The target is a putative phosphinothricin N-acetyltransferase from Photobacterium angustum.

Target sequence: MDIRTVNKDDAGAIAKIYNYYVNETIITFEETELTEDQMRERISKIQDTSYPWLVLEKDGDIIGFAYASPWHTKSAYRYTAESTIYISNQNIGGGYGRALYQALLTQLKAIGIKNVMALIALPNDASVLLNEALGFNLVGEYNNVGFKFDRFISVGCWQLEFKSDT

Starting minibinder sequence: MPTEEQREKARELLKEMGKELDEIDERLEEIQKKYGRFSPEAKEEAAELAKEEFKIYVKYFLQ

Predicted starting complex, target first:
């Protein structure tokens, strides 16, 4: 089992993991499956920003991915990233999410990011516990801003501030 | 119920993992100093450091 930087050829496996969550969960507000080509385009856009996109491999299969994106496009936000983590639904609860997420955070800190934002559709106790175990703190909630499966869904905002050396 | 011997072995493993993670933190600081802490040029070295950290988690927790 190992992690590596994404290749565009990973788009099919990544889309398969992601599309389970599109169809079956509130974890993403995407409502229509992504094609392999649409996922390849998303990978390309993140690679163009120089933010990391990692994949987790086990026994030759991609079982998870994690990436960062700009928090906002205005240049004043350049030290703040948004994190995104997905583990294949068949591998949930194995500790893979924490290990992959920590690797993403280490990479972000090393390249000079100061803050990481995680947006979590609620309820999602597993994601909340994972982010809080990694040092994120709840900083706000957007009440009923999403609509999926014929119901309104709130989004919580968690923040991790990397401490400067002293 | 774990025995006291099992608990002591678990504490020793976590202590060893902590030493390995301390080395990751030291190298992270070196990357930040070398490239001016907020330098995007650190990307390649940061990717290798993150991969090494992941191997530590695999060694102690994942298989």

All structures and binding outcomes here are computed predictions, and none comes from an assay.

## Round 1

Binder Leu28 rests on target Lys109 and Ala110, and binder Phe54 on target Met1, Asp2, Ile3, Leu56 and Ala99. With aspartate in place of Leu28 and glutamate in place of Phe54, does the design gain or lose affinity?

It is predicted to lose affinity, so the starting design remains the template, the best design so far. No reliable pose emerges. Burying charge against largely nonpolar surfaces is probably costly, though either substitution could be responsible.

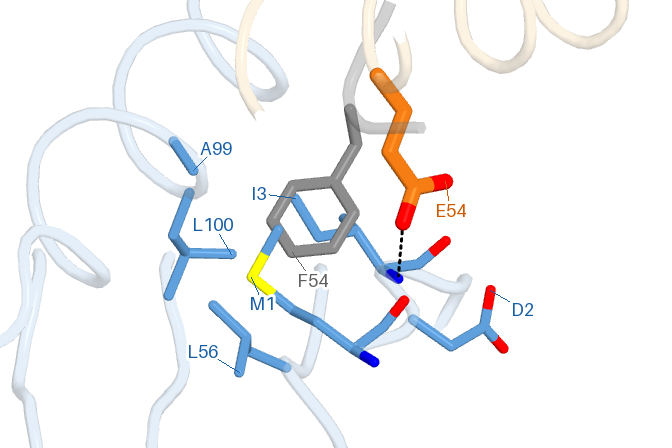
Glutamate (orange) in place of binder Phe54 (gray), with target residues in blue, including Met1, Ile3, Leu56 and Ala99. The close-ups each come from a single predicted structure, whose polar contacts are dashed; a bond that most other predictions lack is treated as absent in the text.

## Round 2

In the binder's loops, Phe38 grazes target Ile111 and Gln63 has no lasting target contact. How do arginine in place of Phe38 and alanine in place of Gln63 affect the bound state?

The modelled bound state is destabilised, and the template stays. The binder's placement is uncertain, but losing the ring beside the target seems the likelier cause.

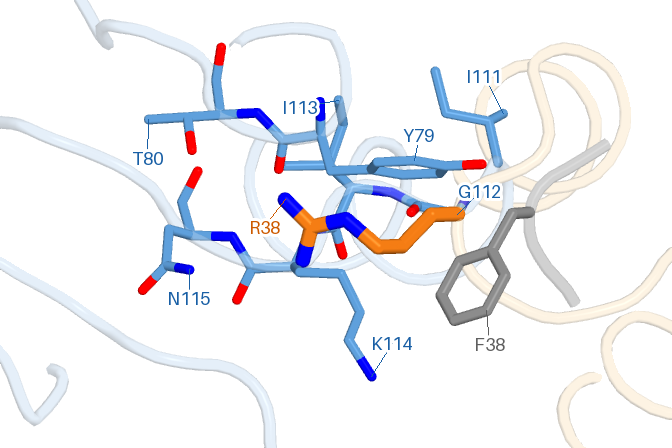
Arginine in place of binder Phe38, overlaid on the earlier pose near target Tyr79, Ile111 and Ile113.

## Round 3

Binder Phe38 brushes target Ile111, while binder Lys51 lies against target Ile3. What happens to binding with glutamate in place of each?

Predicted binding decreases, and neither substitution is kept. There is no dependable pose to inspect, but both carboxylates would face isoleucines, which offer a charge little compensation for leaving water.

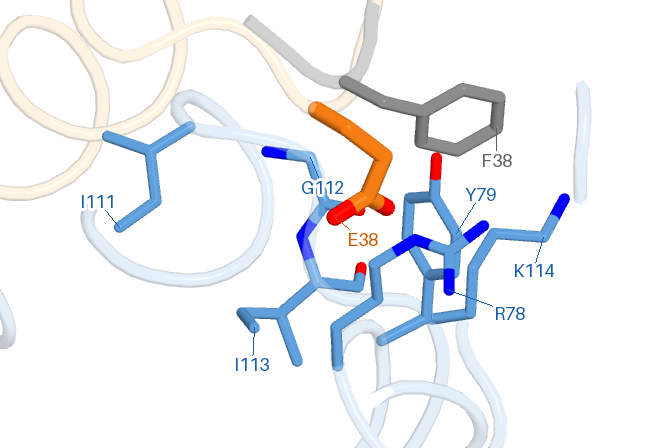
Glutamate in place of binder Phe38, overlaid on the earlier pose near target Arg78, Tyr79 and Ile111.

## Round 4

Arg37, in the loop between the binder's helices, only skims target Ile111 and Gly112. Does alanine in place of Arg37 raise or lower affinity?

Predicted affinity rises greatly, and this variant becomes the template. Ala37 lightly touches target Tyr79, Ile111 and Gly112, and binder Ala50 gains contact with target Gln107. These modest changes hardly explain so large a gain. Shedding a long, charged side chain may let the binder seat better.

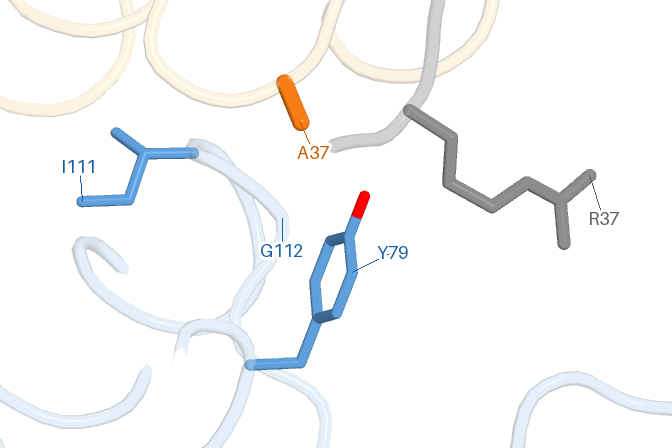
Alanine in place of binder Arg37 near target Tyr79, Ile111 and Gly112, with the old binder overlaid on the new pose.

## Round 5

Tyr57, on the binder's second helix, leans on target Ala99 and Gln102. What does glutamate in place of Tyr57 do to the bound state?

The computed bound state is strongly destabilised, so the template keeps its tyrosine. No pose is well defined. In this setting, an acid one turn from binder Glu53 is probably a poor exchange for a ring that covers the target helix.

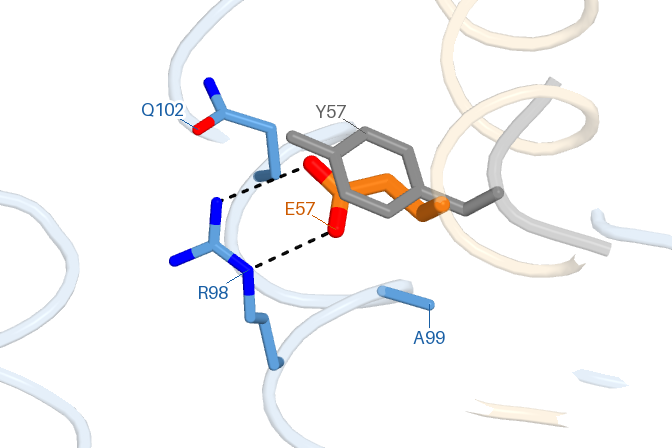
Glutamate in place of binder Tyr57, with target Arg98, Ala99 and Gln102.

## Round 6

Leu14, on the binder's first helix, makes no consistent target contact. How does binding respond to glutamate in place of Leu14?

Binding is predicted to fall sharply, and the template stands. Glu14 also has no steady partner on the target, although binder Glu29 and Gln32 gain packing against target Asp165 and Lys109, respectively. The contacts do not explain the loss; the leucine may support the binder's own fold.

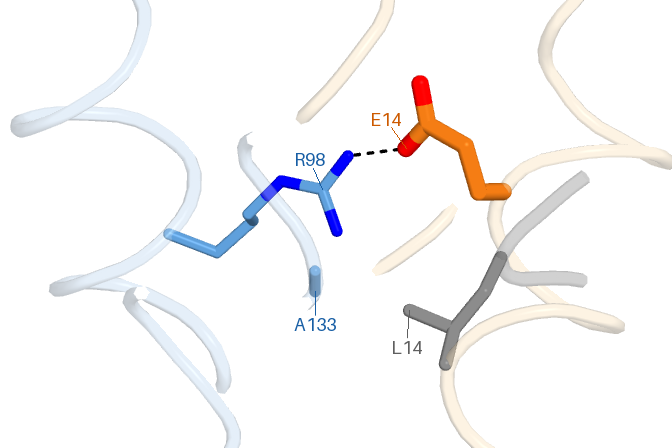
Glutamate in place of binder Leu14, with target Arg98 and Ala133 and the old binder overlaid on the new pose.

## Round 7

On the binder's second helix, Lys43 just reaches target Thr49, Ser50 and Ile111, and Ala47 grazes target Gln107. Is affinity gained or lost with arginine in place of Lys43 and glutamate in place of Ala47?

The variant gains predicted affinity, and both substitutions enter the template. Arg43 settles against target Ser50 and Ile111, while Glu47 hydrogen-bonds to target Thr5. The longer side chains appear to turn glancing contacts into firm ones, though neither can be credited separately.

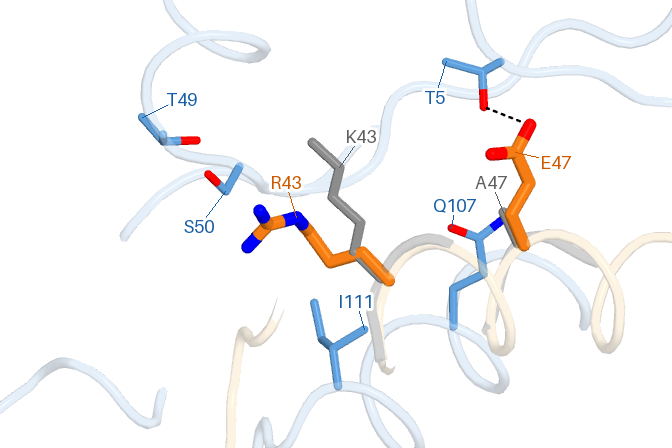
Arginine in place of binder Lys43 and glutamate in place of binder Ala47, with target Thr5, Ser50, Gln107 and Ile111.

## Round 8

Binder Glu23 and Glu48, on the first and second helices, have no regular contact with the target. How does the bound state fare with proline in place of Glu23 and lysine in place of Glu48?

It is greatly destabilised in the prediction, and both are discarded. Neither new residue engages the target. Proline lacks the amide hydrogen needed for helical hydrogen bonding, so a distorted first helix is a plausible cause.

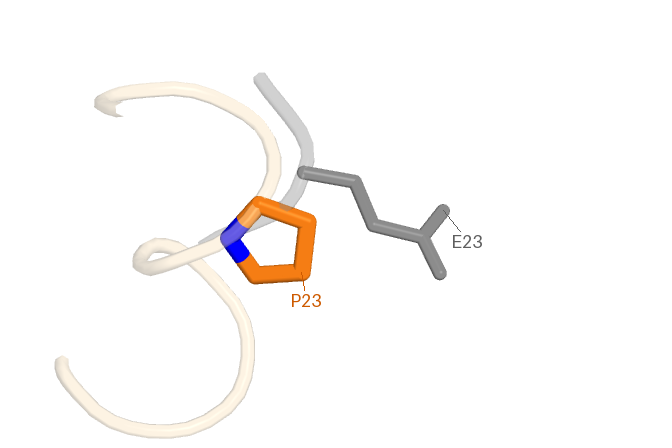
Proline in place of binder Glu23, with no target residue near enough to draw.

## Round 9

Binder Tyr57 covers target Ala99 and Gln102, and Leu62, in the binder's tail, nestles against target Met1, Gly95 and Tyr96. What becomes of binding with glutamate in place of Tyr57 and glutamine in place of Leu62?

Modelled binding decreases steeply, leaving the template unchanged. Glu57 retains only target Gln102, and Gln62 disengages. Binder Gln32 also loses target Ala110, and binder Glu47 loses its hydrogen bond to target Thr5. Removing nonpolar surface at one end may loosen the whole interface.

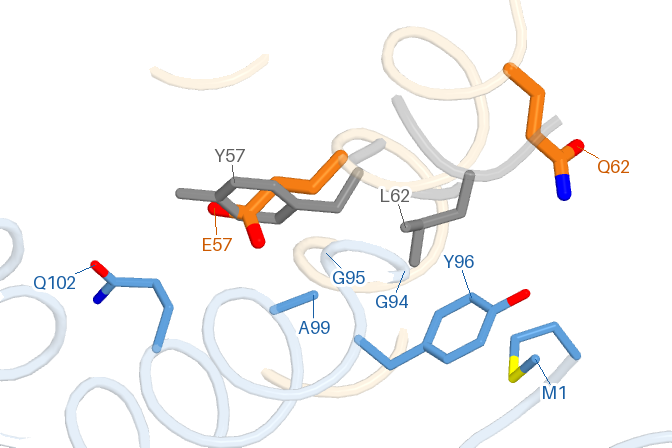
Glutamate in place of binder Tyr57 and glutamine in place of binder Leu62, with target Met1, Tyr96, Ala99 and Gln102.

## Round 10

Binder Arg43 meets target Ser50 and Ile111, and binder Phe54 occupies the patch around target Ile3 and Leu56. Do phenylalanine in place of Arg43 and tyrosine in place of Phe54 add or cost affinity?

They cost much of the predicted affinity and are dropped. The variant cannot be placed reliably. The tyrosine hydroxyl may suit the nonpolar patch poorly, or a rigid ring may fail to replace the flexible arginine.

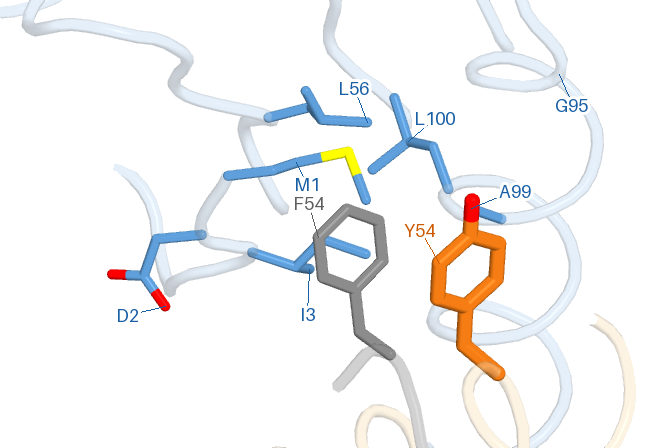
Tyrosine in place of binder Phe54, with target Met1, Ile3, Leu56 and Ala99.

## Round 11

Glu41, early in the binder's second helix, has no persistent target contact. What is the impact of lysine in place of Glu41 on the bound state?

The predicted bound state is essentially unaltered, and the template is retained. Lys41 is likewise unengaged, which probably explains why reversing the charge matters so little.

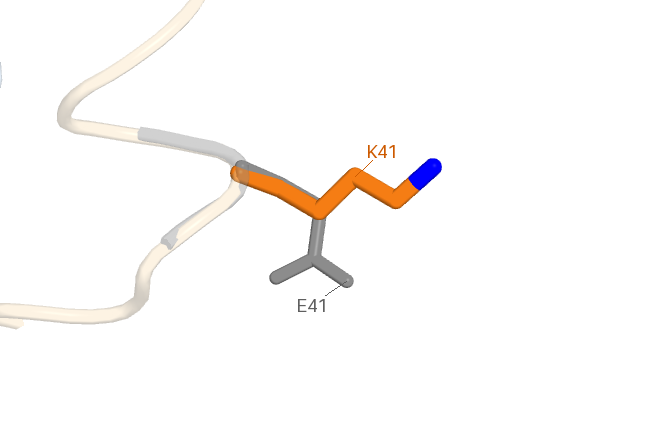
Lysine in place of binder Glu41, with no target residue close enough to show.

## Round 12

Binder Glu29 skims target Asp165, while binder Phe54 contacts the target's first residues, Leu56 and Ala99. Where does binding go with lysine in place of Glu29 and methionine in place of Phe54?

Computed binding drops heavily, and the template holds. No trustworthy pose results. Methionine is nonpolar but may fill the patch less well than a flat ring, and the charge reversal could also contribute.

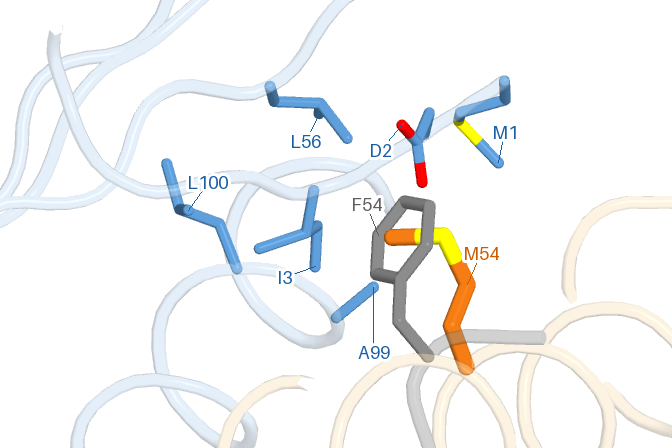
Methionine in place of binder Phe54, with target Met1, Ile3, Leu56 and Ala99.

## Round 13

Binder Phe38 now sits against target Tyr79, Ile111 and Ile113, sharing a backbone hydrogen bond with Ile111. Binder Phe54 still covers the patch around target Ile3. Does affinity rise or fall with histidine in place of Phe38 and tyrosine in place of Phe54?

Expected affinity falls a long way, so both phenylalanines stay. The pose is unresolved. Both replacements are aromatic but more polar, suggesting that at least one site needs a hydrophobic ring.

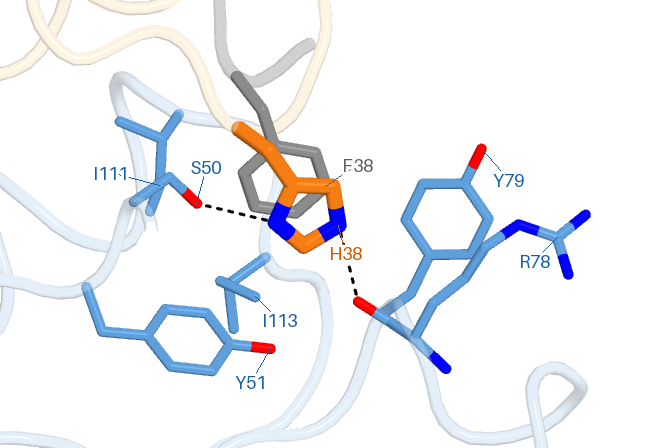
Histidine in place of binder Phe38, with target Tyr79, Ile111 and Ile113.

## Round 14

On the binder's first helix, Leu28 touches target Thr106, Lys109 and Ala110. Binder Gln32 touches target Ala110 and hydrogen-bonds to the backbone of target Lys109. How do alanine in place of Leu28 and valine in place of Gln32 change the bound state?

The modelled bound state is stabilised, and the pair joins the template. Ala28 keeps target Lys109 and Ala110, and Val32 meets target Gly112. Binder Asp25 and Glu29 gain salt bridges to target Lys109, with Glu29 also packing against it. Together, the smaller side chains may let these acids approach the lysine.

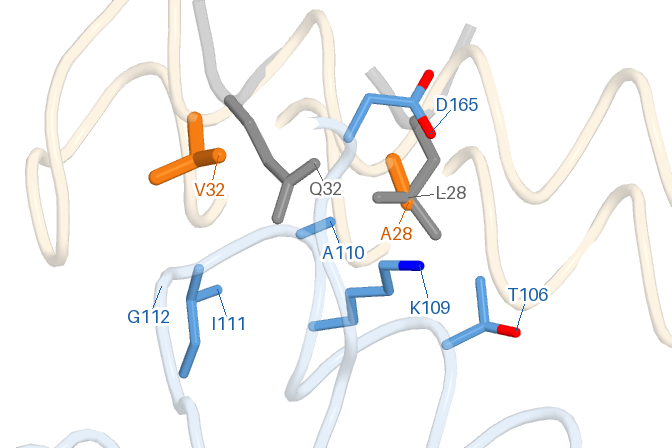
Alanine in place of binder Leu28 and valine in place of binder Gln32, with target Lys109, Ala110 and Gly112.

## Round 15

Binder Glu26 has no stable target contact, whereas binder Tyr57 lies on target Ala99 and Gln102. What happens to binding with lysine in place of Glu26 and glutamate in place of Tyr57?

Predicted binding decreases, and neither is adopted. Lys26 stays unengaged, while Glu57 keeps the tyrosine's partners and forms a salt bridge with target Arg98. Binder Glu53 shifts its hydrogen bond from target Thr106 to the backbone of target Ala103, and binder Ala50 and Val58 lose target Ala103 and Met1, respectively. The bridge apparently fails to repay the lost packing.

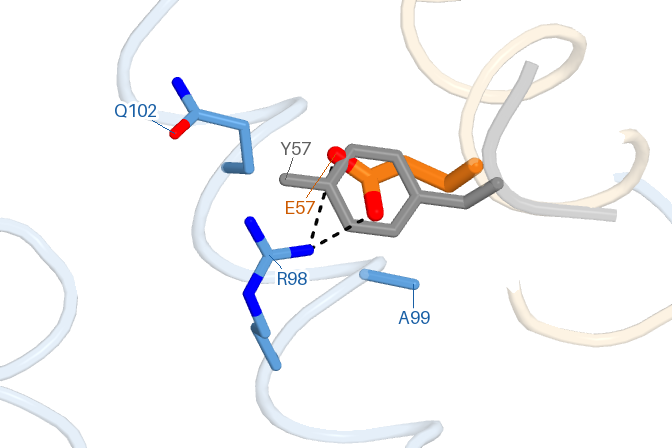
Glutamate in place of binder Tyr57, beside target Arg98, Ala99 and Gln102.

## Round 16

Binder Ala50 fits against target Ala103 and Gln107, and binder Phe54 against target Met1, Asp2, Ile3, Leu56 and Ala99. With glycine in place of Ala50 and isoleucine in place of Phe54, is affinity gained or lost?

A large loss is predicted, and the template stays. Gly50 makes only faint contacts, and Ile54 reaches just target Ile3, Ala99 and Ala103. Binder Phe38 and Ala46 lose target Gly112 and Ala110, respectively. The smaller residues probably underfill the interface, and glycine may also weaken the helix.

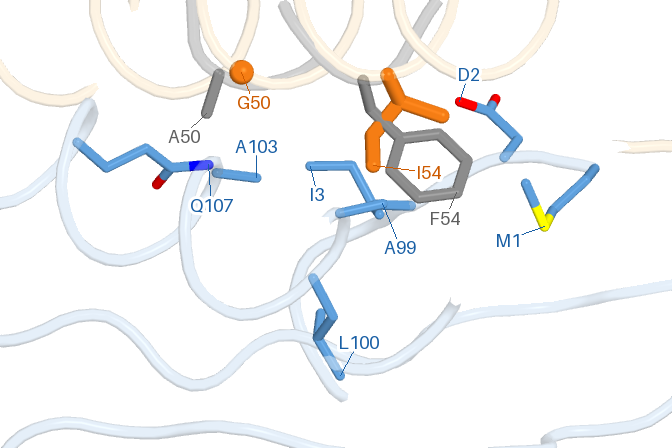
Glycine in place of binder Ala50 and isoleucine in place of binder Phe54, with target Ile3, Ala99, Ala103 and Gln107.

## Round 17

Binder Glu29 forms a salt bridge with target Lys109 but lies near the like-charged target Asp165. How does asparagine in place of Glu29 affect the bound state?

The computed bound state is about as stable as before, so the template keeps Glu29. Asn29 only brushes target Lys109, Ser164 and Asp165. Losing an attraction and a repulsion together may roughly cancel out.

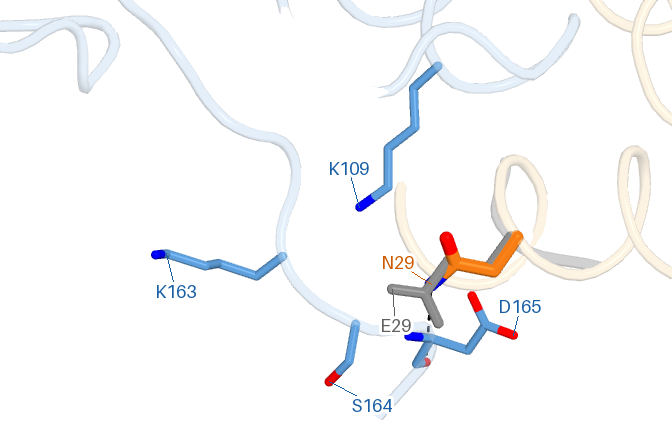
Asparagine in place of binder Glu29, with target Lys109, Ser164 and Asp165.

## Round 18

Binder Glu53 touches target Gln102 and hydrogen-bonds to target Thr106, while binder Tyr57 rests on target Ala99 and Gln102. What do alanine in place of Glu53 and glutamate in place of Tyr57 do to binding?

Predicted binding stays roughly level, and the template is unchanged. Ala53 touches target Thr106, while Glu57 keeps the tyrosine's partners and forms a salt bridge with target Arg98. Binder Leu21, Ile24 and Lys51 gain target Gln102, Thr106 and Ile3, respectively, though binder Asp25 loses its bridge to target Lys109. Removing the neighbouring acid may relieve repulsion and allow closer packing, making Glu57 tolerable here.

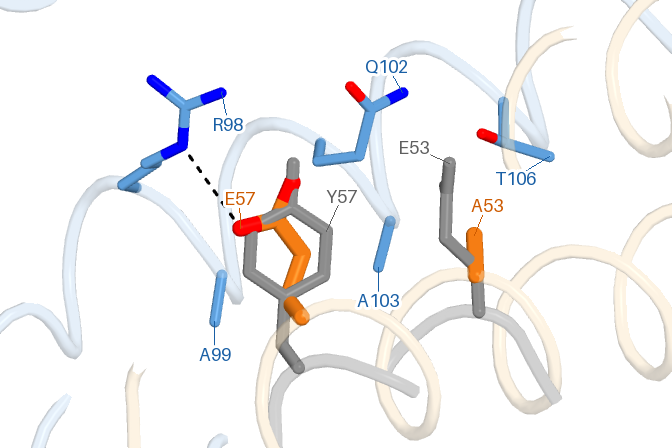
Alanine in place of binder Glu53 and glutamate in place of binder Tyr57, with target Arg98, Gln102 and Thr106.

## The resulting design

The best design comes from round 14 and is predicted to bind far better than the start, with a confidently modelled interface. It carries alanine in place of Leu28 and Arg37, valine in place of Gln32, arginine in place of Lys43 and glutamate in place of Ala47.

Final sequence: MPTEEQREKARELLKEMGKELDEIDERAEEIVKKYGAFSPEAREEAEELAKEEFKIYVKYFLQ

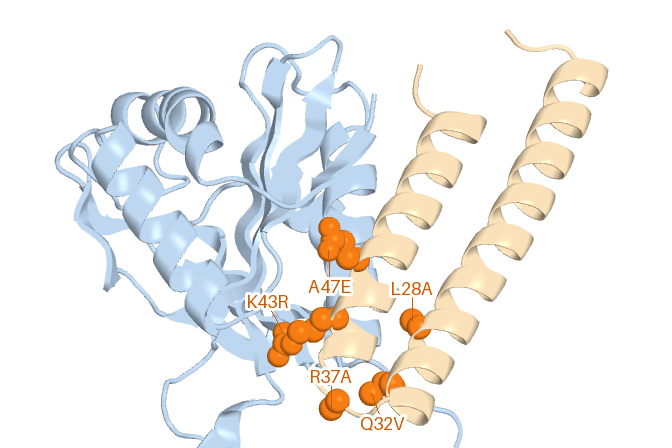
The final complex, with the target pale blue, the binder pale orange and side chains that differ from the start as orange spheres.

The predictions favour a binder with hydrophobic anchors toward both ends of the interface: Phe38 against target Tyr79, Ile111 and Ile113, and Phe54, supported by Val58 and Leu62, around the target's N-terminus. Every variant replacing either phenylalanine fares worse, although each also carries a second substitution. Binder Tyr57 is preferred over glutamate unless binder position 53 also becomes alanine.

They also favour compact binder residues at 28, 32, 50 and especially 37. Longer polar side chains suit the edges, with binder Arg43 and Glu47 reaching target Ser50 and Thr5. Binder acids at 25 and 29 complement target Lys109, though neither bridge appears essential. The predictions argue against added polarity or reduced bulk at the anchors, charge at binder Leu14, and probably proline or glycine within the helices.